# Side-chain replacements in a minibinder against a pyridoxamine 5'-phosphate oxidase domain protein

The target is a pyridoxamine 5'-phosphate oxidase N-terminal domain-containing protein from a Deltaproteobacteria bacterium, possibly represented here by a single domain.

Target sequence: MDLRRLTQETSRLPDSARRVPPNSISREVLESADLCTFNWNTQEGWPMGTTVAFQWIDEKIWFSMDRSEARVRAIRRDPRVSVVMRAPGKSMTLKGRCDFAEDLETRRVVYRATAEKVARLTDGTLAANDYAQHLEGKGSVVFEVIPEKWIAYDGGDGSVSTSPPSIP

Starting minibinder, 87 residues: MTALEAFKLLVREEGGKDEEYRRFLAKVARKYGKKVVRRAKASGSDYSDDELDEGFDEFDALLDKWVAGEIDTDQLEEALDAIDALS

Modelled complex:
């Protein structure tokens, strides 16, 4: 198998869709948090949000959701979202746009990672293999949030840092 | 966050979608309740084995009602707290 060809065939966005890397505090939060608040726009323009698991894999933030949900229809209509996370003494807000992954390889990676996190959070009561099979059997959608801005807060000194950096 | 708190969040997030999803979560909850009762019997609970079995049967019946839509998710969370208190 030609890995370059596979990578090209599974790409979701061209490189010209700029990805803003997380600042250091945002990266700390991403690496320590399990859950986030995922926020989207309703058709009427209300900000809505729910607590969900996310997966931070290969410098991308991934989600899996049931394809029949109103929030999935909402992000297909308007892909702009925000994601809020916390870690001890720190928080992060991400602004970005949803991009769906249609290839089975990417979807299975995200299903497995999601199921493993939920299994750990439920102390093994929910078996990872069972949940991963459930997500695949339901055809849950998988998408990433392409980051446009990271806003990090450090409760220790009250500072705010951003990526891209703000003009001083 | 405890495992029970994590499961409650999953139930709240996923339990309103459809009956098939509720059946999946109820199966998981039933396994949890069996684990609690089994541990309580093994560790010398304040409850008798018969009382523990009765507590599980009540929990199991509430799971069936929740799957059928006869009780809501708030009532399911109360049932989860009640079964967890047996441990």
């Amino acid at each position: 198998m030609d890995l370059r060809r596979l990578t090209q065939e599974t790409s979701r966005l061209p490189d010209s869709a700029r990805r803003v890397p997380p600042n250091s505090i945002s990266r700390e939060v991403l690496e320590s948090a399990d859950l986030c608040t995922f926020n989207w726009n309703t058709q009427e323009g209300w900000p809505m949000g729910t607590t969900v698991a996310f997966q931070w894999i290969d410098e991308k933030i991934w989600f899996s959701m049931d394809r029949s949900e109103a929030r999935v229809r909402a992000i297909r209509r308007d892909p702009r979202v925000s994601v809020v996370m916390r870690a001890p003494g720190k928080s992060m807000t991400l602004k970005g746009r949803c991009d769906f992954a249609e290839d089975l390889e990417t979807r299975r990676v995200v299903y497995r990672a999601t199921a493993e996190k939920v299994a750990r959070l439920t102390d093994g009561t929910l078996a990872a293999n069972d949940y991963a099979q459930h997500l695949e059997g339901k055809g849950s959608v998988v998408f990433e949030v392409i980051p446009e801005k990271w806003i990090a807060y450090d409760g220790g000194d009250g500072s705010v840092s951003t990526s891209p950096p703000s003009i001083p | 966050m405890t495992a029970l708190e994590a499961f409650k969040l999953l139930v709240r997030e996923e339990g309103g979608k459809d009956e098939e999803y509720r059946r999946f979560l109820a199966k998981v909850a039933r396994k949890y309740g069996k684990k609690v009762v089994r541990r309580a019997k093994a560790s010398g609970s304040d409850y008798s084995d018969d009382e523990l079995d009765e507590g599980f049967d009540e929990f199991d019946a509430l799971l069936d009602k929740w799957v059928a839509g006869e009780i809501d998710t708030d009532q399911l969370e109360e049932a989860l707290d009640a079964i967890d208190a047996l441990s």

The site combines a largely nonpolar stretch of the target (Leu35, Leu121, Thr122, Thr125, Leu126 and Tyr131) with a more polar region (Asp66, Glu69, Arg71, Asp130, His134 and Lys138). The binder meets it with its N-terminus, its first two helices and the loop between them. All structures are computed, and every statement about binding is a prediction drawn from a modelled interface, not a measurement. Each variant is built on and compared with the incumbent, the best design up to that point.

## p.Phe7Ser/p.Phe24Met

The predicted effect of p.Phe7Ser/p.Phe24Met is negative, and the starting design remains the incumbent. Binder Phe7, in helix 1, only grazes target Thr122, whereas Phe24, in helix 2, rests against target Leu126, Asp130, Tyr131 and His134. The variant cannot be placed reliably on the target. Exchanging a broad ring for a flexible chain at position 24 may be responsible, but the two replacements cannot be separated.

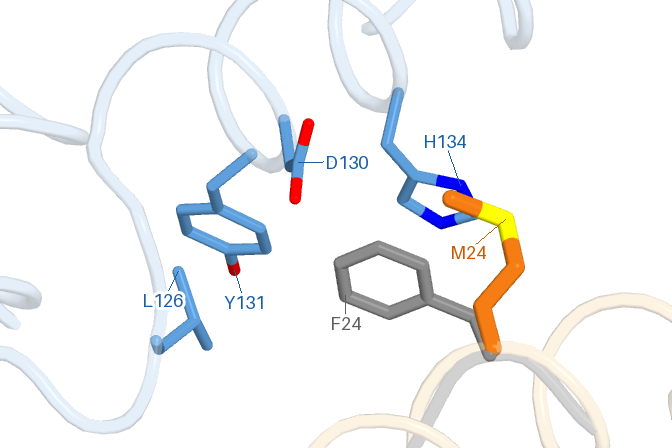
Binder p.Phe24Met, with the variant laid onto the earlier design's pose, showing the old side chain in gray, the new one in orange and target Leu126, Asp130, Tyr131 and His134 in blue. In every panel, a dashed line is a polar contact in that particular model; the text follows the consensus of the predictions, so the two can differ.

## p.Ala3Leu/p.Glu14Met

The pair p.Ala3Leu/p.Glu14Met is expected to reduce affinity and is not kept. Both positions lie in binder helix 1, where Ala3 sits against target Thr122 and Glu14 brushes target Tyr131. The model finds no dependable arrangement for the new complex. Leucine could be too bulky for the space alanine occupies, although neither replacement is isolated here.

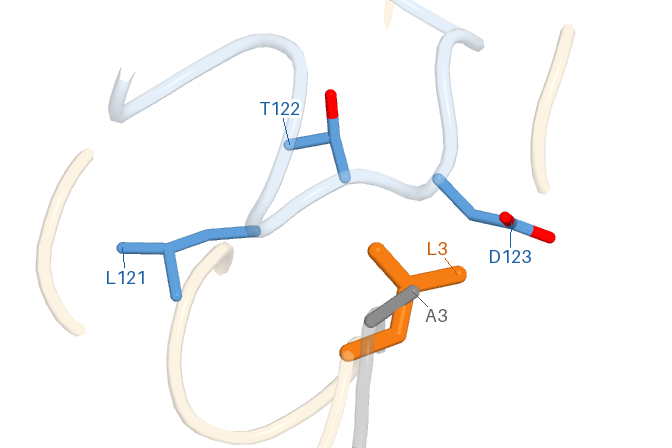
Binder p.Ala3Leu beside target Leu121, Thr122 and Asp123.

## p.Thr2Ile

By the model, p.Thr2Ile makes the design less likely to bind, so the incumbent stands. Binder Thr2 precedes helix 1 and has only marginal contact with target Leu121, yet the variant's position on the target becomes uncertain. The contacts do not explain this. Threonine often caps the start of a helix through its hydroxyl, which isoleucine lacks, so the cause may lie within the binder.

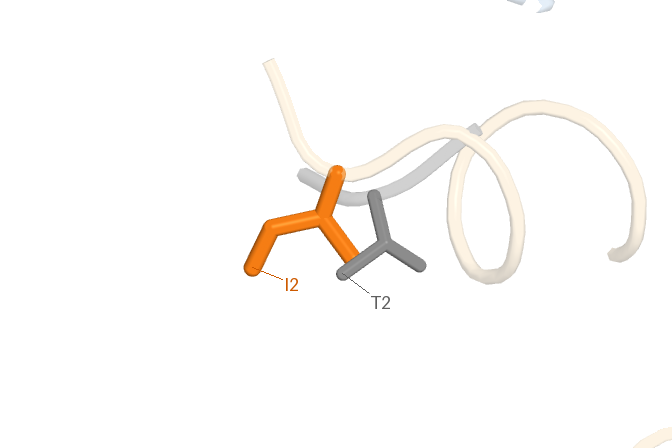
Binder p.Thr2Ile, with no target residue close enough to be drawn.

## p.Leu10Met/p.Tyr21Ser

Together, p.Leu10Met/p.Tyr21Ser are expected to enhance affinity greatly, and this variant becomes the incumbent. In binder helix 1, Leu10 hardly reaches target Val118, Leu126 and Tyr131, while Met10 settles against all three. In helix 2, Tyr21 lies against target His134 and Lys138, and Ser21 instead forms a hydrogen bond to Lys138. Binder Glu14 also gains closer contact with target Tyr131.

The longer, unbranched methionine plausibly fills a nonpolar recess better, while serine offers a polar partner to a charged residue. How the gain divides between them is unknown.

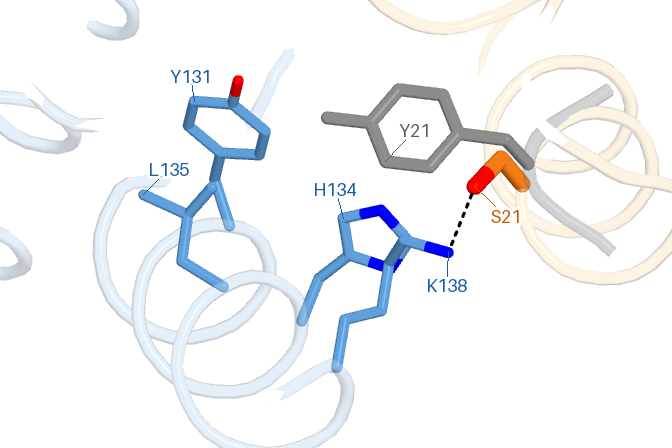
Binder p.Tyr21Ser near target Tyr131, His134, Leu135 and Lys138.

## p.Phe24Ala

The predicted effect of p.Phe24Ala is strongly negative, and it is discarded. Alanine removes the binder ring that spans target Leu126, Asp130, Tyr131 and His134, and the model no longer settles on a complex. Because this is the only replacement, it suggests that Phe24 is an anchor whose surface a methyl group cannot supply.

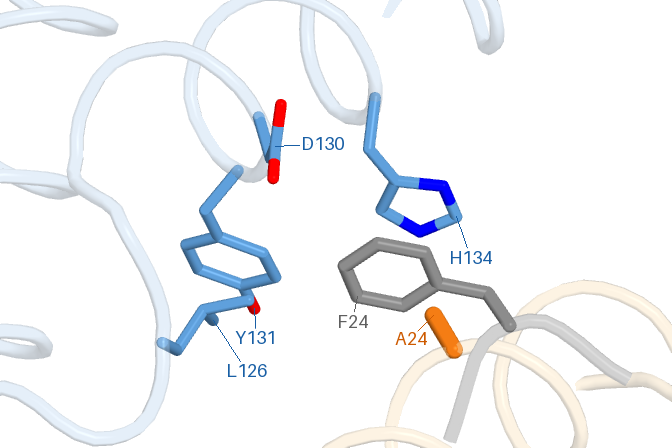
Binder p.Phe24Ala facing target Leu126, Asp130, Tyr131 and His134.

## p.Glu14Met

On its own, p.Glu14Met leaves predicted affinity essentially unchanged, and the incumbent is retained. Binder Glu14 here forms hydrogen bonds to target Tyr131 and His134 and leans on Tyr131. Met14 gives up those bonds but lies against both rings. Elsewhere, binder Met1 loses contact with target Leu121, and binder Lys17 loses its contact with target Asp66 and its salt bridge to Glu69.

The gains and losses appear to balance. This result points toward Leu3 as the difficulty in the earlier pair, though the background has since changed.

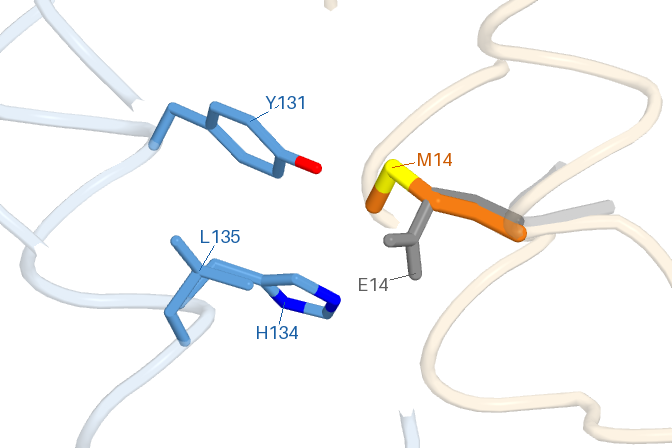
Binder p.Glu14Met near target Tyr131, His134 and Leu135.

## p.Met1Leu/p.Leu9Lys

The combination p.Met1Leu/p.Leu9Lys is expected to hurt binding substantially and is dropped. Binder Met1 rests on target Leu35 and Leu121, whereas Leu1 only skims Leu35. In helix 1, Leu9 has a faint contact with target Leu35, and Lys9 has similarly faint ones with Leu35 and Thr51. Binder Ala3 gains contact with target Asp123. Leucine's shorter reach, a new charge beside a nonpolar residue, or both could account for the decline.

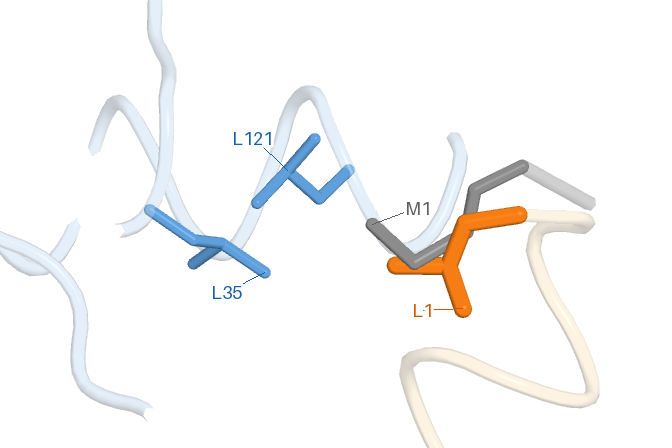
Binder p.Met1Leu beside target Leu35 and Leu121.

## p.Met1Glu/p.Ala3Val

With p.Met1Glu/p.Ala3Val, the design is much less likely to bind, by the model, and the incumbent stays. Binder Glu1 makes no lasting contact in place of Met1's with target Leu35 and Leu121, while Val3 keeps alanine's contact with target Thr122. Target Thr125 gains a hydrogen bond from binder Lys35 but loses its contact with binder Tyr32.

A carboxylate is a poor match for two leucines, and both variants lacking Met1 fare badly. Each carries a second replacement, however, so the preference for methionine remains an inference.

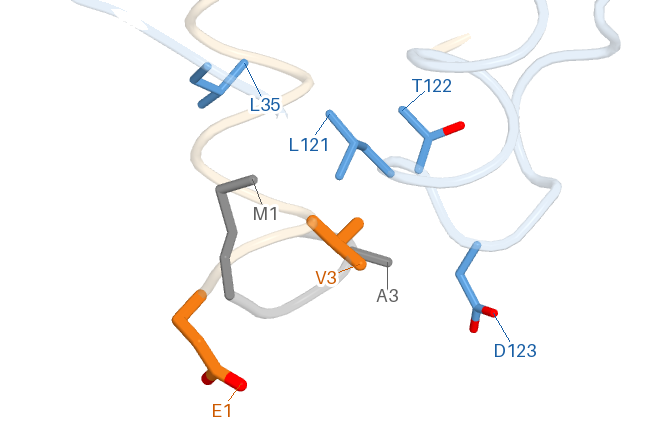
Binder p.Met1Glu/p.Ala3Val near target Leu35, Leu121, Thr122 and Asp123.

## p.Ser21Asn

The replacement p.Ser21Asn is expected to help binding and is carried into a new incumbent. Binder Ser21 forms a hydrogen bond to target Lys138, and Asn21 keeps that partner while adding His134. The amide reaches farther than a serine hydroxyl and has separate donor and acceptor groups, which probably suits this cluster of polar residues.

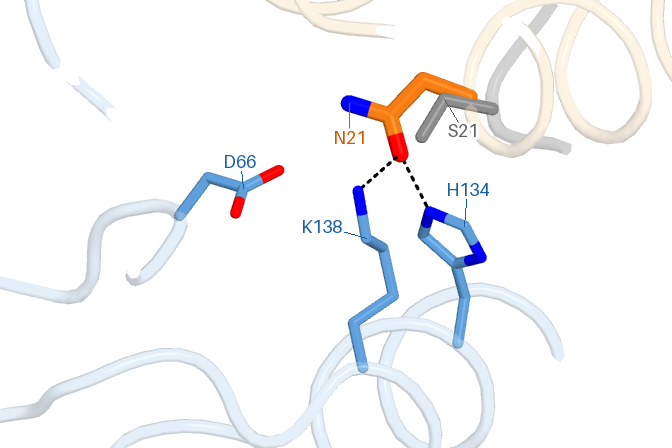
Binder p.Ser21Asn among target Asp66, His134 and Lys138.

## p.Leu25Gln

Predicted affinity falls sharply with p.Leu25Gln, which is not adopted. Binder Leu25, in helix 2, makes only glancing contact with target Leu126, and Gln25 has no persistent contact at all. So small a loss hardly explains the result. Leucine may instead support the binder's own helix packing next to Phe24, a role that a polar amide would fill poorly.

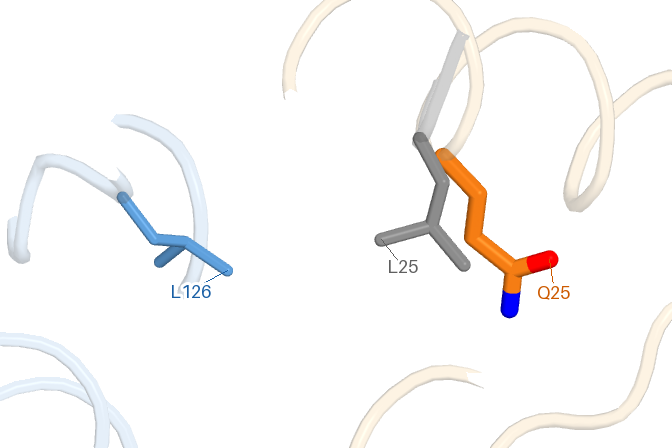
Binder p.Leu25Gln near target Leu126.

## p.Asp18Pro

For p.Asp18Pro the predicted effect is negative, leaving the incumbent in place. Binder Asp18, in the loop between helices 1 and 2, forms a salt bridge with target Lys138 but also lies near the like-charged Asp66. Pro18 removes both interactions and just brushes target Asp66 and Ser68, while binder Phe7 gains contact with target Leu126. The salt bridge seems to be worth more than relief from the repulsion, although proline's backbone constraint may also contribute.

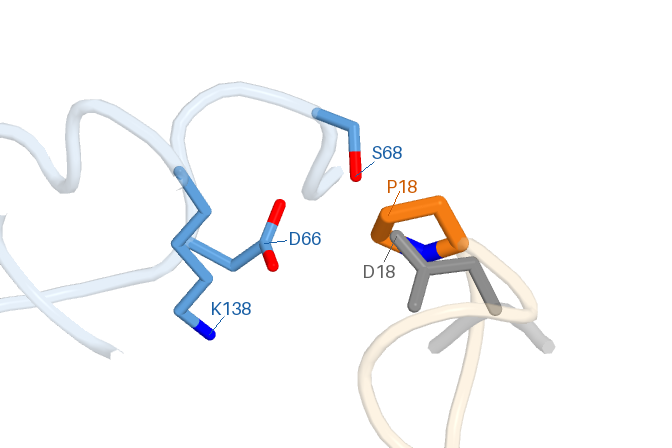
Binder p.Asp18Pro near target Asp66, Ser68 and Lys138.

## p.Glu14Lys

The charge reversal p.Glu14Lys is expected to enhance affinity, and the variant takes over as incumbent. In the preceding design, binder Glu14 has only a slight contact with target Tyr131. Lys14 forms a salt bridge with target Asp66. Since uncharged methionine makes no clear difference at this position, the benefit probably comes from adding a complementary charge more than from removing the acid.

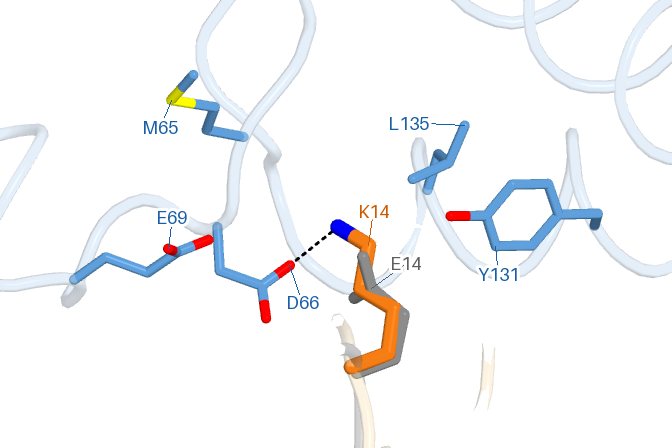
Binder p.Glu14Lys near target Met65, Asp66, Glu69, Tyr131 and Leu135.

## p.Phe24Gln

A large loss of affinity is expected from p.Phe24Gln, and the incumbent keeps its place. The binder gives up the ring that covers target Leu126, Asp130, Tyr131 and His134, and no trustworthy model of the complex emerges. Glutamine restores some of the volume that alanine lacks, but its flexible, polar side chain apparently cannot stand in for a flat nonpolar face.

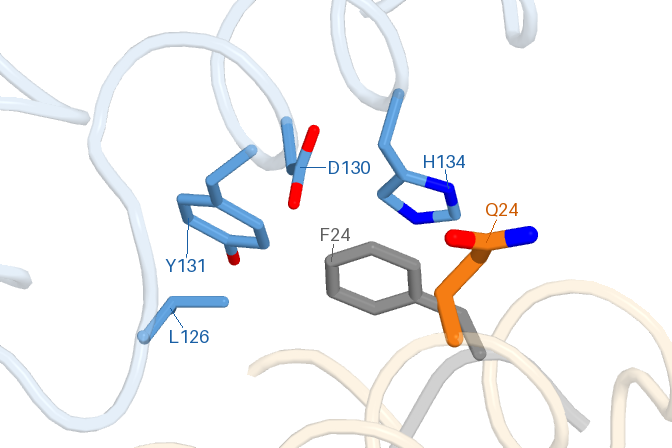
Binder p.Phe24Gln facing target Leu126, Asp130, Tyr131 and His134.

## p.Phe24Asn

The model makes p.Phe24Asn far less likely to bind, and it is set aside. Binder Phe24's contacts with target Leu126, Asp130, Tyr131 and His134 again give way to an unresolved placement. Although Asp130 and His134 could in principle form hydrogen bonds with an amide, all the replacements at position 24 are consistent with a need for a large aromatic side chain.

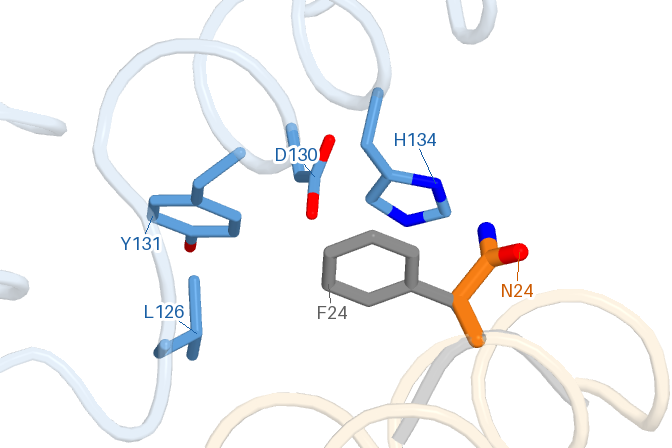
Binder p.Phe24Asn, with the variant laid onto the earlier design's pose, beside target Leu126, Asp130, Tyr131 and His134.

## p.Asn21His/p.Tyr32Ser

The predicted effect of p.Asn21His/p.Tyr32Ser is markedly negative, and neither replacement is kept. In the incumbent, binder Asn21 forms hydrogen bonds to target Asp66, His134 and Lys138. His21 retains the bonds to Asp66 and His134 and presses against His134 and Lys138, but loses the bond to Lys138. Farther along helix 2, Tyr32 lies against target Thr125, which Ser32 scarcely reaches. Binder Phe7 gains contact with target Thr125 and Leu126, while binder Glu20 loses contact with target Lys138.

Weaker engagement of Lys138 and reduced cover over Thr125 are both plausible causes, and this variant does not distinguish them.

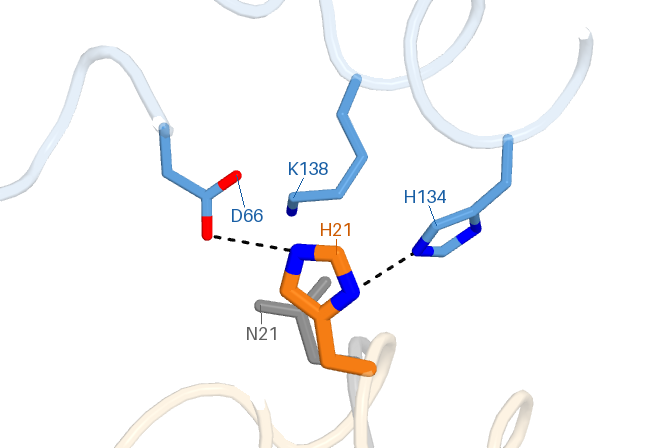
Binder p.Asn21His among target Asp66, His134 and Lys138.

## The resulting design

The best design carries p.Leu10Met/p.Glu14Lys/p.Tyr21Asn. It is predicted to bind far better than the starting design, and its interface is modelled with confidence.

Final sequence: MTALEAFKLMVREKGGKDEENRRFLAKVARKYGKKVVRRAKASGSDYSDDELDEGFDEFDALLDKWVAGEIDTDQLEEALDAIDALS

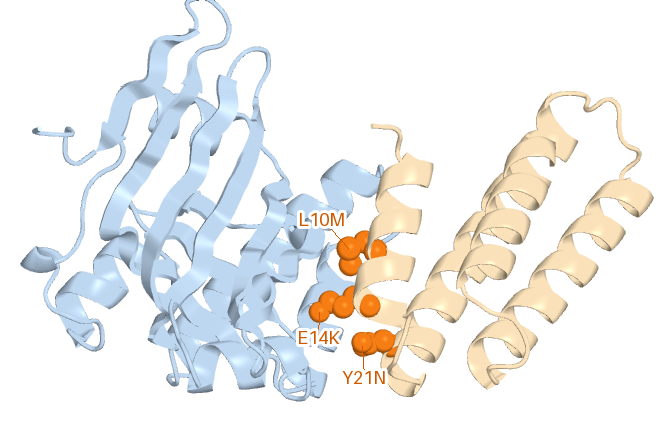
The whole final complex, with the target in pale blue, the binder in pale orange and the side chains that differ from the start as orange spheres.

## What this target wants from a binder

The predictions favor a nonpolar center built around binder Phe24, whose ring covers target Leu126, Asp130, Tyr131 and His134. Beside it, binder Met10 reaches target Val118, Leu126 and Tyr131, although its benefit is seen only together with a change at position 21. Binder Val28 and Tyr32 extend the contact over target Thr125. At the N-terminal end, the favored design keeps Met1 against target Leu35 and Leu121, with the small Ala3 and Ala6 close to target Thr122.

In the polar region, the predictions favor matched partners. Binder Lys14 pairs with target Asp66, binder Asp18 with target Lys138, and binder Glu13 with target Arg71. The compact amide of binder Asn21 links target Asp66, His134 and Lys138 through hydrogen bonds.

The clearest changes to avoid in the binder are small or polar side chains at position 24, glutamine at 25, proline at 18 and isoleucine at 2. Replacing Met1, enlarging Ala3 or shortening Tyr32 is also disfavored, with less certainty because each occurs only in paired replacements. The results at Thr2 and Leu25 suggest that even a residue with little target contact can matter to predicted binding.